# A nanobody against a PadR family regulator

Our target is a PadR family transcriptional regulator from Actinomycetes.

Target sequence: MRERTFLILLALTPQARDGSGITRAVRELSGGAVSLRAATLYGELDRLTGCELIEVDREEAWRGRMRRYYRLDYHGAIELDRQSALRRRAAAMGGGAGAAMGGGLGAGGGSLWRILLRGLSH

Starting nanobody, numbered sequentially along the chain: QVQLVESGGGLVQAGGSLRLSCAASGFTIEGYHMAWYRQAPGKEREWVAAISSDGSRTRYADSVKGRFTISRDNAKNTVYLQMNSLKPEDTAVYYCNVVRIIGIGRSINYWGQGTQVTVSA

Predicted structure:
């Protein structure tokens, strides 16, 4: 699972959010490291909806625009739980495990683990 | 202690109905996504049905769609699976599952012990 996809699912755990709310939450969760462009975001939301990991919660007409809110589906919660457990196990095996899990290189490959480690320390 | 206890399984003839219950203790089911799975002898456990944490959304595996109904009663701390038009292929141990994401990288995921359903031809 890509880091951006994991962050999108995580952003939906506390509440349903529209596209701008998801973008803001992902940026906050990543400490500013991940900023989603609209095309990337809505392409991913469509894919995740089609996979039944998320679902449309509601649609609102607001100032002549349609706002669509998304929420986590059961399958999304199960997949997020699985992915979180994999990341915790990799982190417990050593400091470089974040890079191995993400398939990423260098400091960029560890950004999700920094977010998870901050959450775990609370 | 957290427990999920399934009940309502048994022996039934094909075409019959059963209602499974999953009673939770040690926590309240409000805020939890819940699901039913089943495992037939020699097969992998398979997902059957799911219900959203607020009860507004249900999903079903294609093999049970139209025959099975998942529901929840938060006041009784219980999730149900109404099984109608039962077939011998529905013979399995049925398990209840609950999941809640409680923070970044933190979740609750519990399984019941299972209840046997046997559907005779």

Every structure and outcome here is a computed prediction, with no experimental measurement behind it.

## CDR2 beside target Y74 and R71

We begin with A50S in the nanobody's CDR2, and the predicted effect is positive. Alanine packs against target Y74, and so does serine. The small hydroxyl may suit this spot, but the contacts don't reveal why. We carry S50 into the parent sequence, our best design so far.

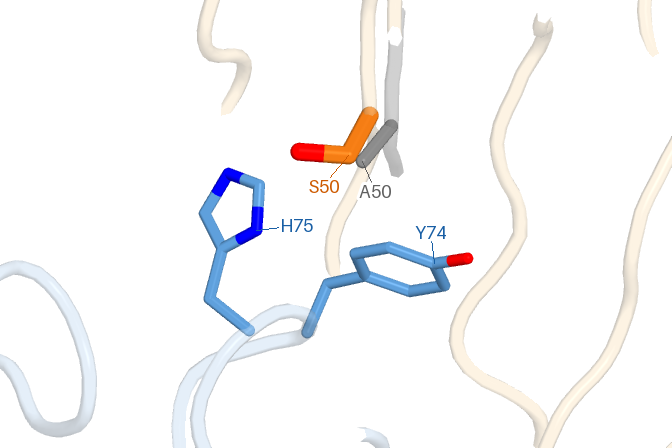
A50S beside target Y74 and H75, with the old side chain gray, the new one orange and target residues blue. Here and below, any dashes link polar atoms that lie close in one sampled model; the text goes by what most predictions agree on, which may be fewer bonds.

Along the same loop, D54G scores below the parent sequence. The aspartate forms a salt bridge with target R71, whereas glycine hardly reaches it. Losing that charge pair is the likely cost, so D54 stays.

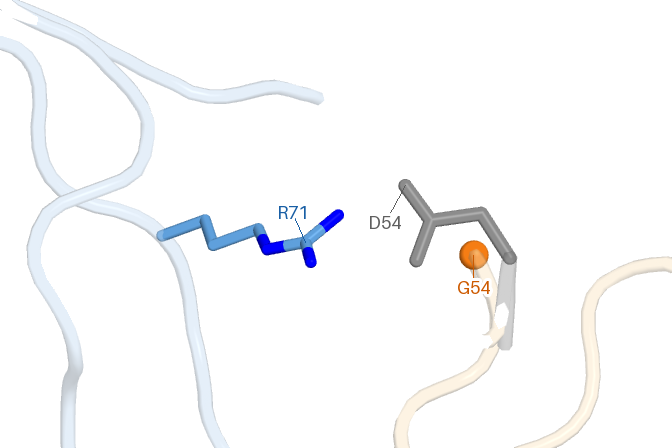
D54G with target R71.

## The loops around target Y74 and D81

S107I, in CDR3, is predicted to be very harmful. Serine hydrogen-bonds to target D81. Isoleucine packs against target A77, L80 and D81, but has no hydroxyl to offer the carboxylate. The nanobody shifts, gaining contacts at target T13 and P14 while losing the bridge from its D54 to target R71. Extra packing seems a poor exchange for a polar partner here.

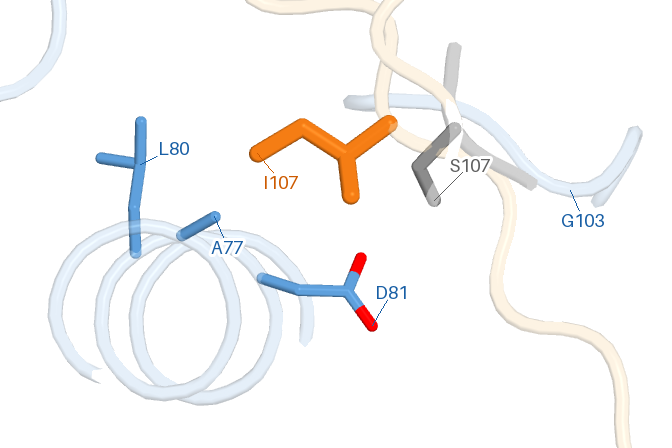
S107I with target A77, L80 and D81.

The next candidate pairs mutations in CDR1 and CDR2, H33Y/R59K, and scores above the parent sequence. Histidine packs against target D73 and Y74. The longer tyrosine keeps both, reaches target L72 and A77, and hydrogen-bonds to the L72 backbone. At nanobody position 59, lysine retains arginine's salt bridge to target D73 but gives up the one to E52.

Nearby, nanobody R57 gains a bridge to target D57 and hydrogen bonds to the backbone there. We can't divide the credit between the mutations, and both go forward.

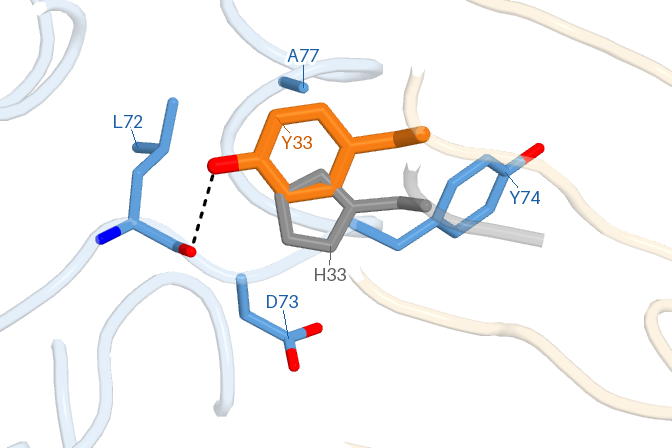
H33Y with target L72, D73, Y74 and A77.

Back in CDR3, R106L is predicted to be harmless, though no improvement. Arginine only grazes target S84, and leucine only grazes S84, R88 and L120. Neither seems to contribute much, and we keep R106.

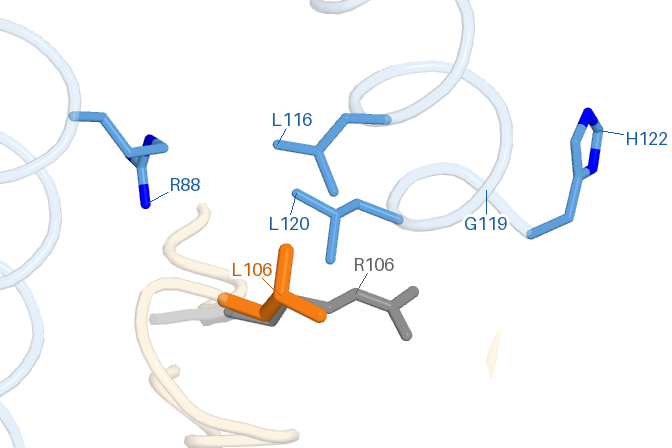
R106L with target R88, L116, G119, L120 and H122.

With Y33D in CDR1, the predicted effect is negative. Aspartate bridges to target R71 and hydrogen-bonds to the Y74 backbone, but it gives up the ring's broad packing and puts a negative charge near target D73. The nanobody moves, and its D54 and S56 lose hold of target R71. The new salt bridge apparently comes at the expense of existing contacts.

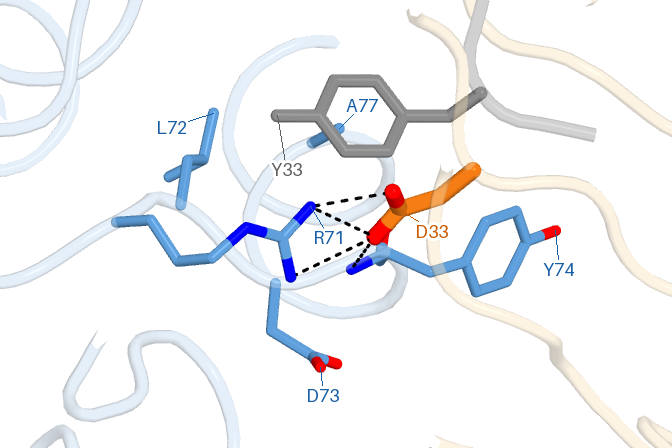
Y33D with target R71, L72, D73, Y74 and A77.

S50T adds a single methyl group in CDR2, and it scores far below the parent sequence. Threonine still packs against target Y74, but nanobody W47 and V99 no longer do, and nanobody R57 loses its bridge to target D57. Since alanine and serine both fare better, I infer that there is little room here for a branched side chain.

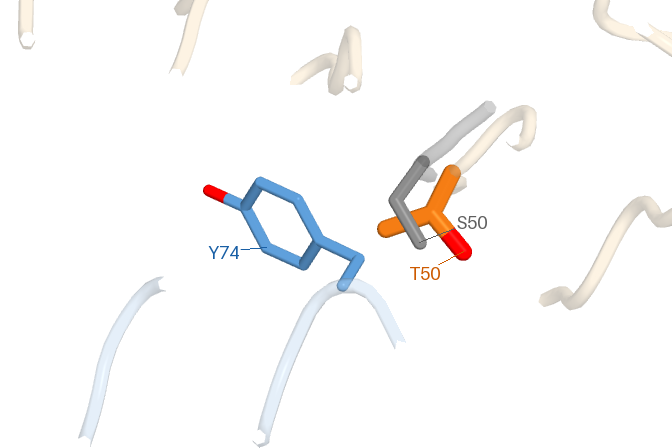
S50T with target Y74.

For N109D, in CDR3, the predicted effect is strongly negative. Asparagine's amide hydrogen-bonds to target D81. Aspartate has nearly the same shape, but sets one carboxylate against another. Repulsion probably explains why the nanobody shifts, and even its R57, over in CDR2, loses a bridge to target E55.

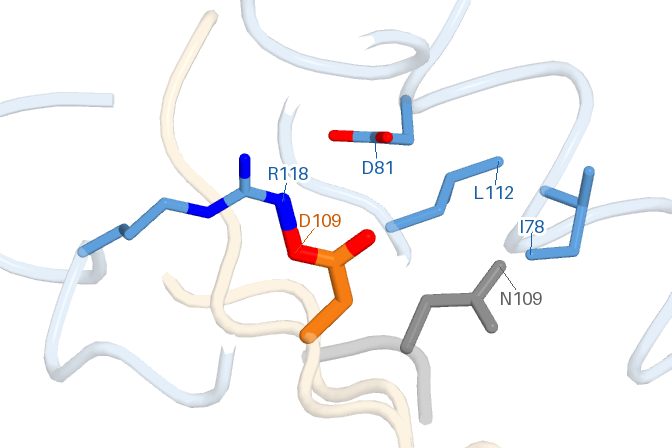
N109D with target I78, D81, L112 and R118.

## CDR1 at target Y74

M34A is predicted to be helpful. Methionine and alanine alike make only glancing contact with target Y74, so the contacts don't explain the gain. This position usually faces a nanobody's core, and the effect may be indirect. A34 joins the parent sequence.

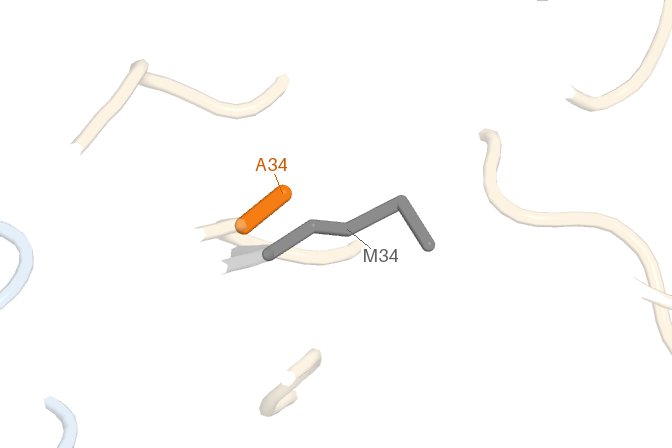
M34A, with no target residue close enough to be drawn.

Next door, Y33I scores far below the parent sequence. Isoleucine keeps contact with target Y74, but loses L72, D73 and A77, along with the backbone hydrogen bond. Taken with the aspartate result, this suggests that the site wants tyrosine's reach and polar tip, which a short hydrophobic side chain can't supply.

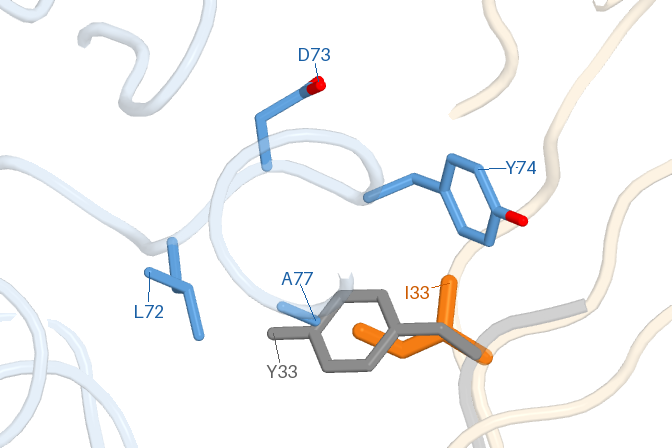
Y33I with target L72, D73, Y74 and A77.

## The charged strands and the helical face

Reversing a charge in CDR2, R57D is predicted to be harmful. Arginine bridges to target E55 and D57 and hydrogen-bonds to the backbone of target V56 and D57, although it lies near the positive target R71. Aspartate pairs with R71 instead, but sits close to the negative target E55 and D73, and nanobody D54 loses its own bridge. On balance, this acidic patch appears to prefer a long, positive side chain.

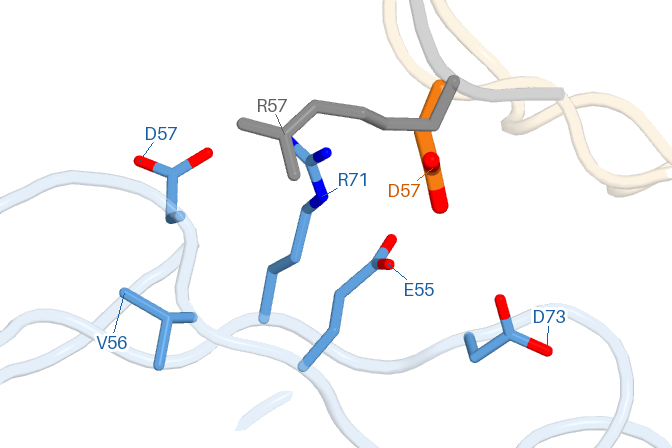
Nanobody R57D with target E55, V56, D57, R71 and D73.

G105W, in CDR3, scores about level with the parent sequence. Glycine makes a backbone hydrogen bond to target R88. Tryptophan makes one to target S84 instead, and packs against target F6, Q83, R87, W113 and L120. All that added contact brings no predicted benefit, for reasons the contacts leave unclear, and G105 stays.

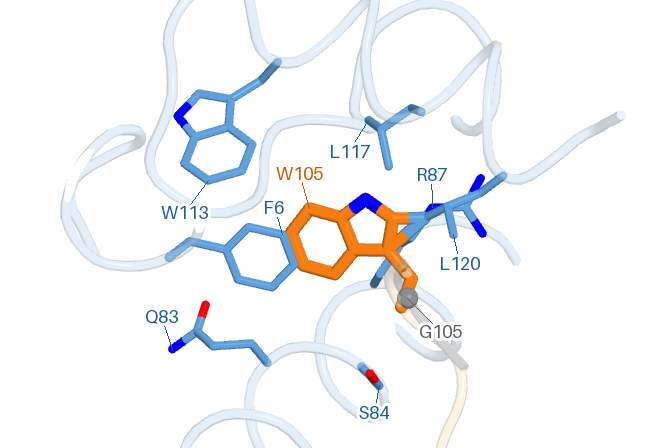
G105W with target F6, Q83, S84, R87, W113, L117 and L120.

Also in CDR3, the pair V99W/I101H is predicted to be very harmful. Valine packs against target Y74, I78 and D81; tryptophan leaves Y74 and I78, meeting A77 and hydrogen-bonding to D81. Isoleucine covers target T13, A77 and L80; histidine keeps only T13, with a hydrogen bond.

The nanobody shifts, and its Y33 loses packing against target L72 and A77. New hydrogen bonds seem not to replace the aliphatic fit, though we can't blame either mutation alone.

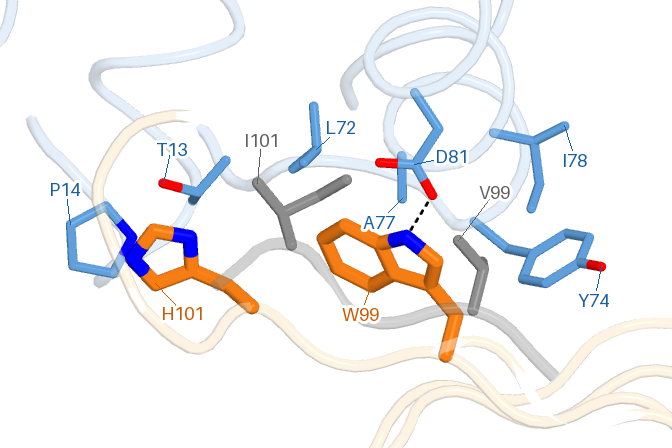
V99W/I101H with target T13, P14, L72, Y74, A77, I78 and D81.

In CDR2, the predicted effect of S56L is neutral. Serine hydrogen-bonds to target R71, and leucine merely brushes it. That bond looks dispensable, perhaps because nanobody D54 already pairs with the arginine. With nothing gained, we keep S56.

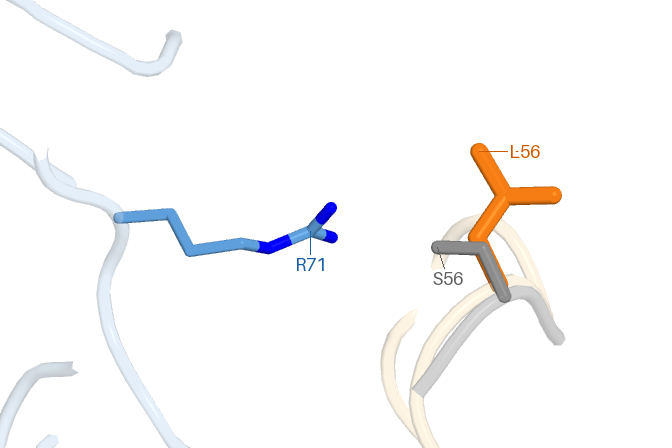
S56L with target R71.

A35L, in CDR1, scores far below the parent sequence. Alanine packs directly against target Y74, but with leucine no reliable binding arrangement emerges, so we have no new contacts to inspect. A plausible reading is that the larger side chain takes space that Y74 needs.

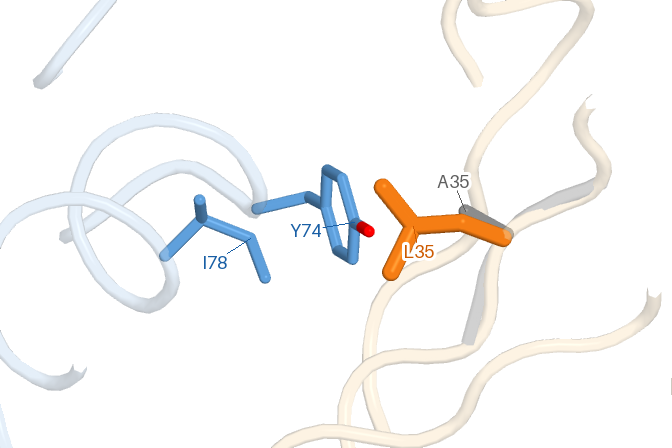
A35L laid onto the parent sequence's pose, with target Y74 and I78.

## What this target wants

The best design carries H33Y/M34A/A50S/R59K. It scores far above the starting nanobody, and its interface is predicted with confidence.

Final sequence: QVQLVESGGGLVQAGGSLRLSCAASGFTIEGYYAAWYRQAPGKEREWVASISSDGSRTKYADSVKGRFTISRDNAKNTVYLQMNSLKPEDTAVYYCNVVRIIGIGRSINYWGQGTQVTVSA

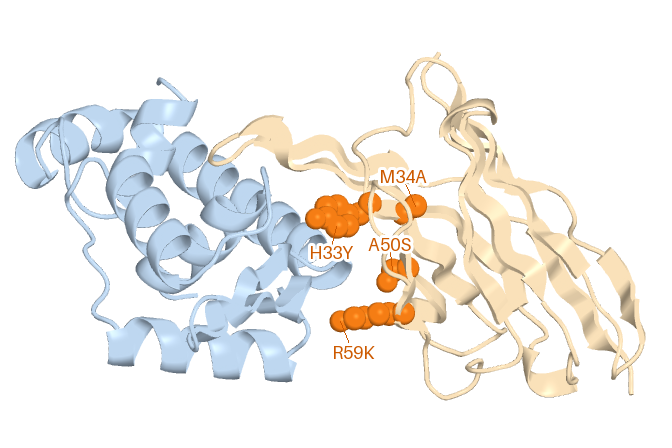
The final complex, with the target pale blue, the nanobody pale orange and side chains that differ from the start as orange spheres.

The predictions favor a close fit around target Y74. On the nanobody, that means tyrosine at 33, alanine at 34, and small side chains at 35 and 50, with serine preferred at 50. Nanobody Y37 and N97 hydrogen-bond to the target's tyrosine and W47 packs against it, though none of these was varied.

On one side, the predictions favor matched charges: nanobody D54 for target R71, and nanobody R57 and K59 for the acidic target E55, D57 and D73. On the other, they favor small, neutral hydrogen-bond donors at nanobody 107 and 109 for target D81, with aliphatic V99 and I101, tested only together, against the helices. Nanobody positions 56, 105 and 106 tolerate the substitutions tried, without gain.

The things to avoid, by these predictions, are added bulk at nanobody 35 and 50, a negative charge facing the target's carboxylates, and a hydrophobic replacement for nanobody S107.